# Side-chain requirements of a minibinder against a DUF2442 protein

The target is a DUF2442 domain-containing protein from Chromatiaceae. Its binding site combines a largely hydrophobic strand surface, a polar turn at its edge, and a helix near the C-terminus.

Target sequence: MRIAEIIHLENHVLLVASEDGAMGLFDIKPYLTGEVFAALQDDDEFTAVHNGGSFIEWACSADLSADTIEAHLIPAPPEIVQQFARRRHHAARSTG

Starting minibinder, 93 residues: NEIAEFFRLLEGAKEGSEEEEKKFIKFLEERGFDESLAKAFIEFLKAKTKEDRKKYFSEFTKAFRKQYPTLSPENQRFALIVMADAKLEALSQ

Here is the predicted structure of the unmutated complex.
Amino acid sequence: MRIAEIIHLENHVLLVASEDGAMGLFDIKPYLTGEVFAALQDDDEFTAVHNGGSFIEWACSADLSADTIEAHLIPAPPEIVQQFARRRHHAARSTG
Amino acid sequence: NEIAEFFRLLEGAKEGSEEEEKKFIKFLEERGFDESLAKAFIEFLKAKTKEDRKKYFSEFTKAFRKQYPTLSPENQRFALIVMADAKLEALSQ
């Protein structure tokens, strides 16, 4: 899986979009018991997430592979996929 | 299908009809939302100014964070779809 975008939600959940159009929810709570990931309990640290394409990483140095994310991704319903696609089309037009 | 019904009722509530809004609130409450969380979501969707959208999104996320851990796993999954919709709406502005 190659990651197109990461959108943080509440309660340590990420909305993840792949470049091939798949989209889903990823809960990082199971990883928070790990020493490197414990800092992500702080919302400012959790929201400081960056897309590496084949991985994601946080400012605190925690990272997760796209393969790990894909393995635990809860598929988003079609309505969310369509809403996301409309947003990306709108953003691209604004050339912002 | 619970998710399809959510989106159908959501469209009705966006029109501002009091009857449709009440149906939508009841639907959310049946899935574990308290009244404050359901109202904050609707006020966010109906907000017409940037100030009001930001205010009601903040109220919605605050209520969501508090209530989400108390929900059943099934209702948590539903609640995350509601949050995803709200977040994408917030980012579209």

The structures and binding effects described here are all computed, not measured.

In the starting design, binder helix 5 lies across target Ile7, Leu9, Val13, Leu15 and Leu25 and meets the target helix at Gln83 and Phe84. Binder helix 4 covers the turn at target Glu10 and Asn11, while helix 1 rests against target Pro77, Glu79 and Ile80. Each candidate is made from, and compared with, the best design so far.

## Helix 5 along the center of the site

Candidate 1 carries Asp85Tyr in helix 5 and is predicted to be advantageous. Both residues make a backbone hydrogen bond with target Gln83, but tyrosine replaces the aspartate's additional hydrogen bond with packing. A broad, neutral ring probably suits this glutamine better than a carboxylate, which is costly to shield from water. The mutation is carried forward.

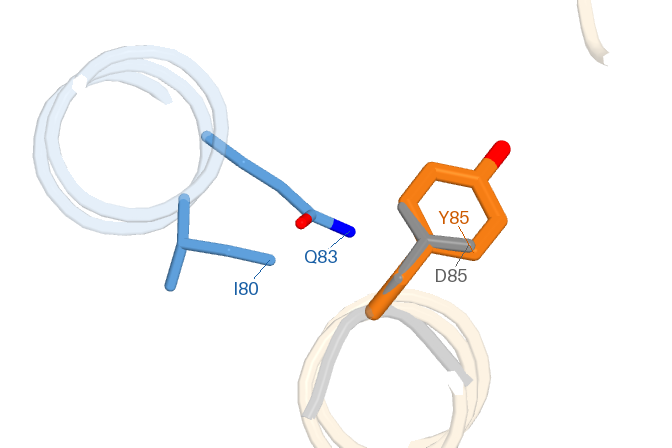
Asp85Tyr beside target Ile80 and Gln83, with the old side chain in gray, the new one in orange and target residues in blue. These views use one predicted model apiece and draw its polar contacts as dashes; only those that persist from model to model count as bonds in the text.

Candidate 2 combines Lys14Ala in helix 1 with Met83Gln and Leu88Ile in helix 5, and is predicted to be tolerated, with no clear gain. Binder position 14 has no lasting contact with the target. Binder Gln83 retains the methionine's packing against target Leu9 and Glu10 and adds a hydrogen bond to the Glu10 backbone, while Ile88 also reaches target Arg87. Binder Phe64 leaves Glu10, possibly offsetting these additions. The mutations are not kept.

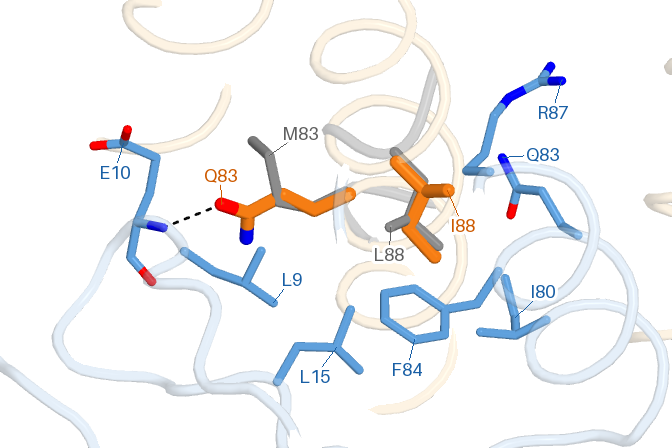
Leu88Ile and Met83Gln with target Leu9, Glu10, Leu15, Gln83, Phe84 and Arg87.

Candidate 3, with Asn1Ser at the N-terminus and Arg77Tyr and Leu88Ile in helix 5, is more likely to bind, by the model. Where binder Arg77 has no stable partner, tyrosine lies against target Leu25 and Ile74 and hydrogen-bonds to the Pro75 backbone. Binder Ile88 keeps the leucine's contacts with target Leu15, Gln83 and Phe84 and again adds Arg87; position 1 remains unengaged. Tyr77, pairing a hydrophobic ring with a polar tip, is a plausible contributor, although its effect is not isolated. All three mutations enter the best design so far.

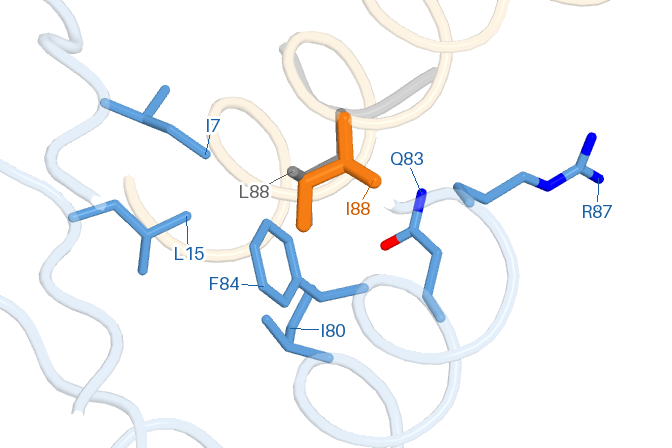
Leu88Ile among target Ile7, Leu15, Ile80, Gln83, Phe84 and Arg87.

## Helix 4 and the polar turn

Candidate 4 introduces Tyr68Phe in helix 4, which is predicted to be damaging. Either ring contacts target Asn11, so local packing does not explain the result. Farther away, binder Tyr77 loses its hold on target Leu25, Ile74 and Pro75, suggesting that removing the hydroxyl alters how the binder sits. Tyr68 stays.

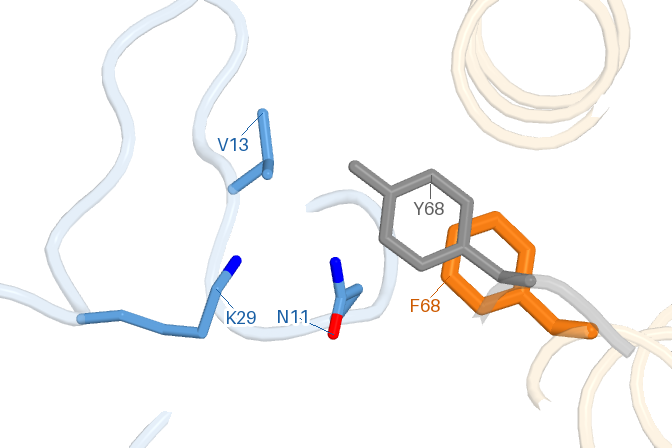
Tyr68Phe near target Asn11, Val13 and Lys29.

Candidate 5 joins Tyr68Phe to Met83Gln and Tyr85Ser and is about as likely to bind, by the model, as the best design so far. Binder Phe68 now makes a backbone hydrogen bond with target Asn11, and position 83 still covers target Leu9 and Glu10. Binder Ser85 exchanges packing for another hydrogen bond to target Gln83. The binder's Tyr77 contacts survive, which may explain why Phe68 is accommodated here. The set is not adopted.

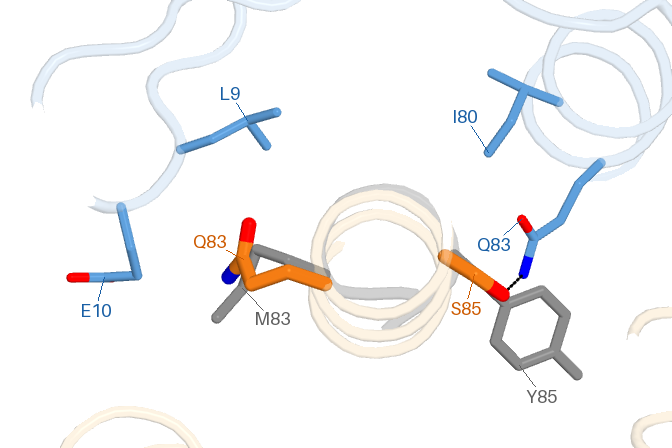
Met83Gln and Tyr85Ser with target Leu9, Glu10, Ile80 and Gln83.

In candidate 6, the combination of Leu10Lys in helix 1 with Arg65Lys and Tyr68Phe in helix 4 is predicted to be damaging. Binder Arg65 forms a salt bridge with target Glu10 and a backbone hydrogen bond with Asn11. Lysine loses both, resting against Glu10 and pairing instead with target Asp43. Binder position 10 stays out of contact, and Tyr77 releases target Ile74 and Pro75. Conserving the charge does not conserve the arginine's interactions, though Phe68 may share the blame.

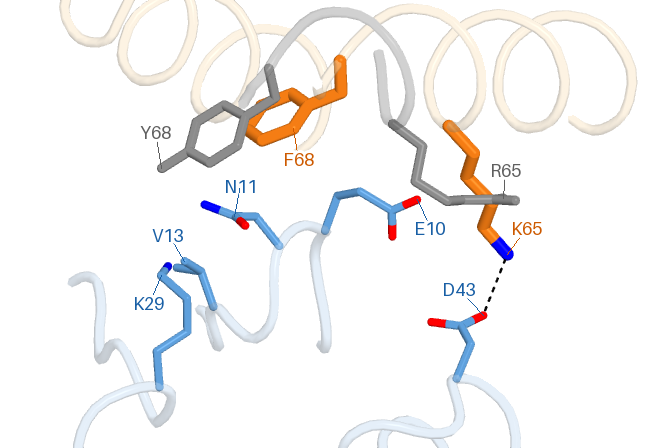
Arg65Lys and Tyr68Phe with target Glu10, Asn11, Val13, Lys29 and Asp43.

With Arg65Leu, Tyr68Ile and Tyr85Thr, candidate 7 is less likely to bind, by the model. The two aliphatic side chains still touch the turn, but leucine cannot pair with the charge of target Glu10. Binder Thr85 keeps the backbone hydrogen bond with target Gln83 without the ring's packing. Either loss could contribute.

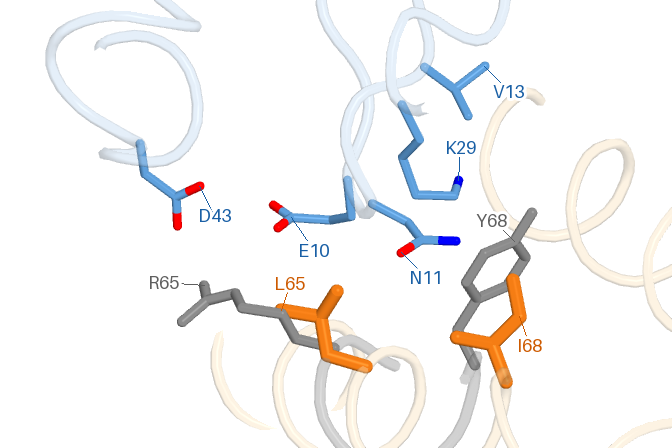
Arg65Leu and Tyr68Ile with target Glu10, Asn11, Val13, Lys29 and Asp43.

Candidate 8 carries Ile3Glu, Arg65Tyr and Leu91Phe, in helices 1, 4 and 5, and is predicted to be severely damaging. The binder cannot be placed reliably, so its new contacts are unknown. The mutations put a charge where binder Ile3 meets target Pro77, remove the cation paired with target Glu10, and enlarge the side chain facing target Ile7. Their effects cannot be separated.

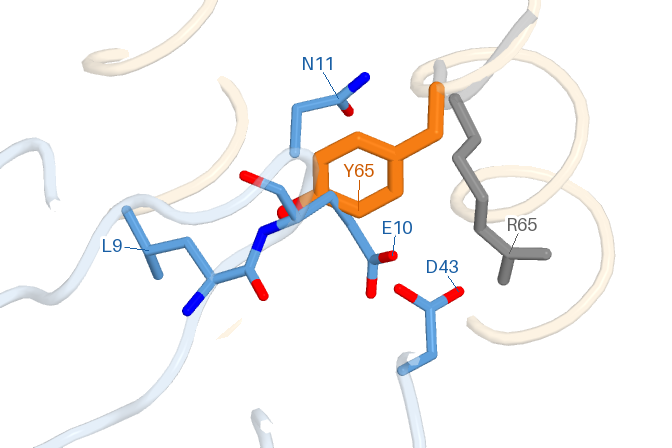
Arg65Tyr, superimposed on the earlier design's pose, with target Leu9, Glu10, Asn11 and Asp43.

## The target helix and the loop before it

Candidate 9, comprising Arg65Ser, Tyr77Ser and Ile88Met, is far less likely to bind, by the model. No dependable arrangement of the complex emerges. The serines are presumably too short to replace the salt bridge to target Glu10 or the ring against target Leu25 and Ile74, while methionine puts a flexible chain in place of a branched one beside target Phe84.

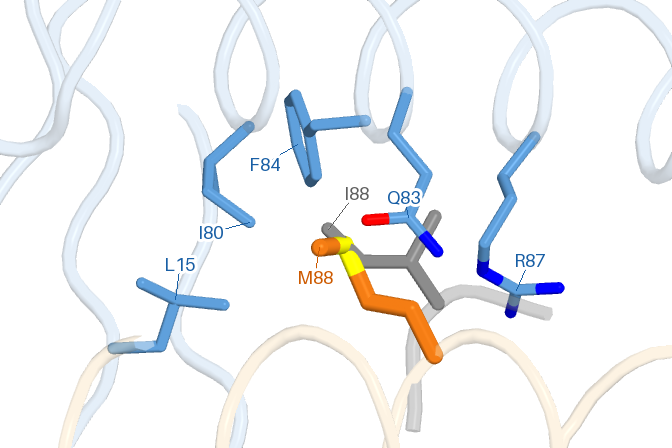
Ile88Met with target Leu15, Ile80, Gln83, Phe84 and Arg87.

Candidate 10 brings together Ile3Met, Phe7His and Tyr77Ile, a set predicted to be damaging. In helix 1, binder Met3 keeps target Pro77 and gains Glu79, whereas His7 keeps Glu79 but loses Ile80. Binder Ile77 makes none of the tyrosine's contacts, suggesting that hydrophobicity without the ring's reach and hydroxyl is insufficient there. The helix 1 mutations may also matter.

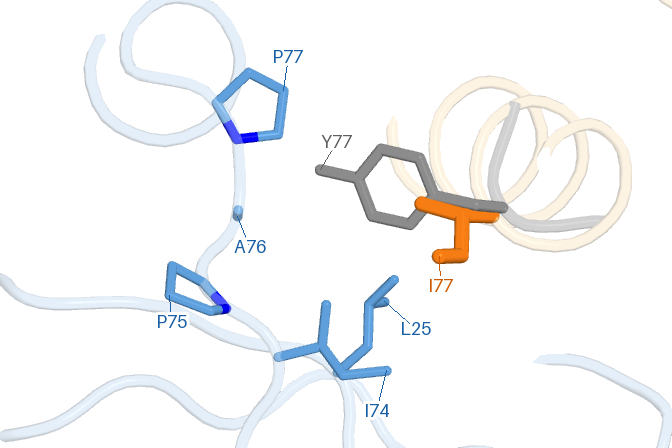
Tyr77Ile near target Leu25, Ile74, Pro75, Ala76 and Pro77.

Pro69Lys in helix 4, with Ile88Gln and Glu89Leu in helix 5, makes candidate 11 much less likely to bind, by the model. Binder position 69 only grazes target Asn11 in either form. Binder Gln88 retains packing with target Phe84 alone, and Leu89 loses the glutamate's hydrogen bond to target Gln83 and salt bridge to Arg87. The likely problem is reversed polarity, with an amide at a hydrophobic patch and a hydrocarbon beside polar partners.

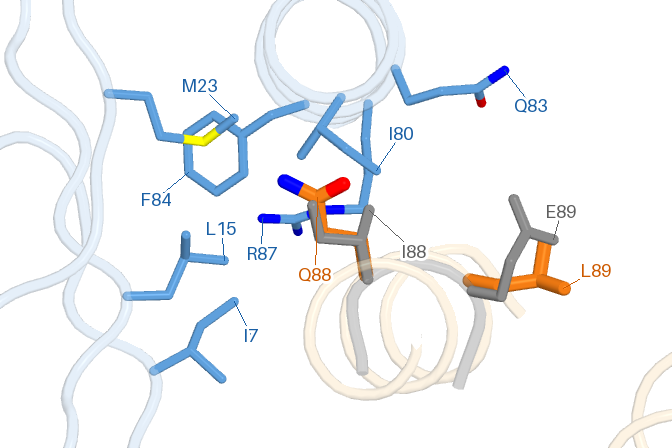
Ile88Gln and Glu89Leu with target residues including Leu15, Gln83, Phe84 and Arg87.

Candidate 12 has only Glu89Thr, which is predicted to be tolerated. Threonine preserves the hydrogen bond to target Gln83, although the salt bridge to target Arg87 and the backbone hydrogen bond of binder Tyr85 disappear. That salt bridge therefore seems dispensable. With no clear gain, the best design so far is unchanged.

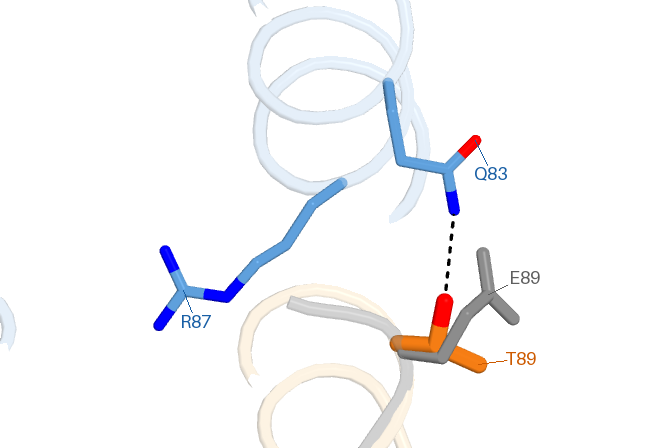
Glu89Thr beside target Gln83 and Arg87.

## The two flanks of the strand surface

Candidate 13 combines Arg65Lys, Met83Phe and Ala84Gly and is predicted to be strongly damaging. Binder Lys65 touches target Glu10 without a salt bridge, and Tyr77 again loses target Ile74 and Pro75. Binder Phe83 has the same partners as methionine, while Gly84 gives up a marginal contact with target Leu15. Lost charge pairing and glycine's tendency to loosen helices are both possible causes.

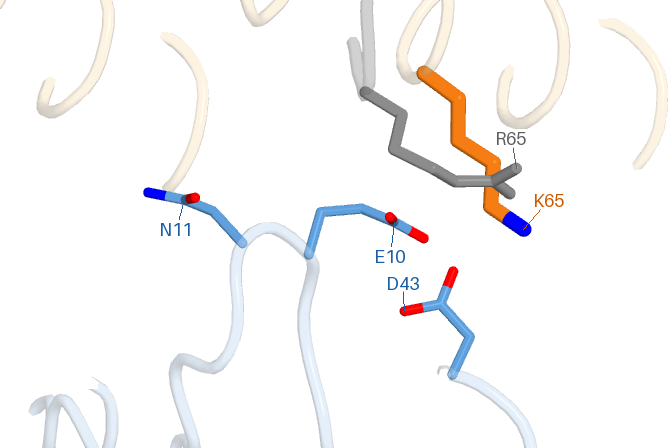
Arg65Lys with target Glu10, Asn11 and Asp43.

Candidate 14 places Ile81Tyr, Tyr85Asn and Ile88Tyr along helix 5 and is less likely to bind, by the model. Binder Tyr81 adds target Leu25 and Ala76, Asn85 moves from target Gln83 to Phe84 and Arg87, and Tyr88 extends to target Glu5, Ile7 and Arg88. The whole binder shifts, separating its Ile3, Phe7 and Thr61 from target Pro77, Glu79 and Glu10, respectively. The larger rings may gain contacts at the expense of overall fit.

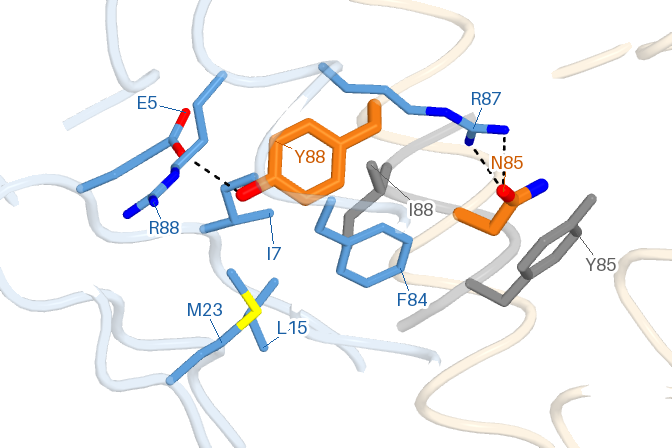
Ile88Tyr and Tyr85Asn with target Glu5, Ile7, Leu15, Met23, Phe84, Arg87 and Arg88.

In candidate 15, Arg65Ile alone is predicted to be severely damaging. Isoleucine still touches target Glu10 but forms neither the salt bridge nor the backbone hydrogen bond with Asn11. Binder Tyr77 also loses target Ile74 and Pro75, and binder Leu80 loses target Leu25. This single mutation isolates the value of Arg65, which appears to help seat helix 5 as well as secure the turn.

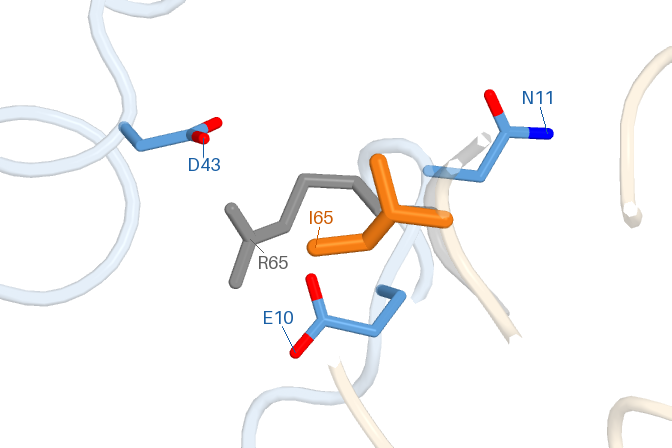
Arg65Ile with target Glu10, Asn11 and Asp43.

Candidate 16, carrying only Tyr85Ser, is less likely to bind, by the model. Serine hydrogen-bonds to target Gln83 much as the original aspartate does, and the ring's packing is lost, supporting the inference that packing is worth more here. Tyr85Ser and Tyr68Phe are thus each unfavorable alone yet tolerated together with Met83Gln in candidate 5, a compensation the contacts do not fully explain.

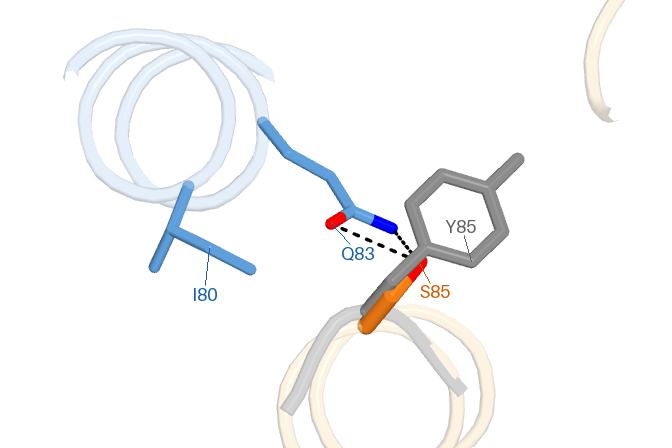
Tyr85Ser beside target Ile80 and Gln83.

## The interface as a whole

The best design overall is candidate 3, which carries Asn1Ser, Arg77Tyr, Asp85Tyr and Leu88Ile. By the model, it is far more likely to bind than the starting design, and its interface is predicted with confidence.

Final sequence: SEIAEFFRLLEGAKEGSEEEEKKFIKFLEERGFDESLAKAFIEFLKAKTKEDRKKYFSEFTKAFRKQYPTLSPENQYFALIVMAYAKIEALSQ

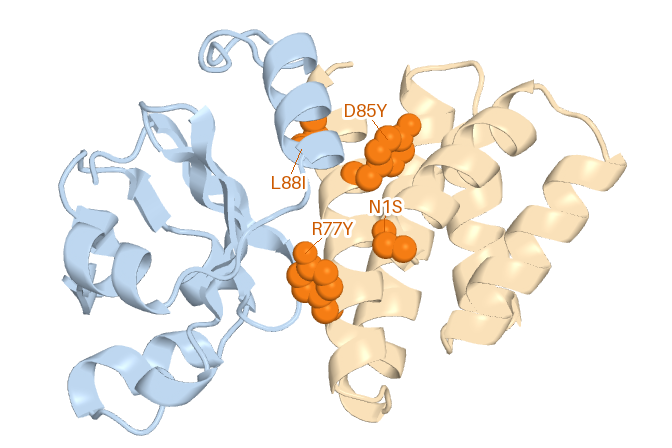
The final complex, with the target in pale blue, the binder in pale orange and side chains that differ from the start as orange spheres.

The predictions favor a hydrophobic helix face held between specific polar and aromatic contacts. The clearest preferences, supported by single mutations, are binder Arg65 paired with target Glu10, Tyr68 against target Asn11, and Tyr85 against target Gln83. Evidence from combined mutations also favors binder Tyr77 beside target Leu25, Ile74 and Pro75, and a compact, branched hydrophobic residue at binder position 88 against target Leu15 and Phe84. Binder Ile3, Phe7, Leu80, Ile81 and Leu91 supply further packing, though none is tested alone. Position 89 accepts glutamate or threonine, and position 83 accepts glutamine in the combinations tried.

The predictions disfavor every candidate that replaces Arg65, even with lysine, or removes Tyr77. They also disfavor combinations that put a polar residue at position 88, bulky rings at 81 and 88, or glycine within helix 5. Preserving how the binder sits across the site appears to matter more than adding contacts.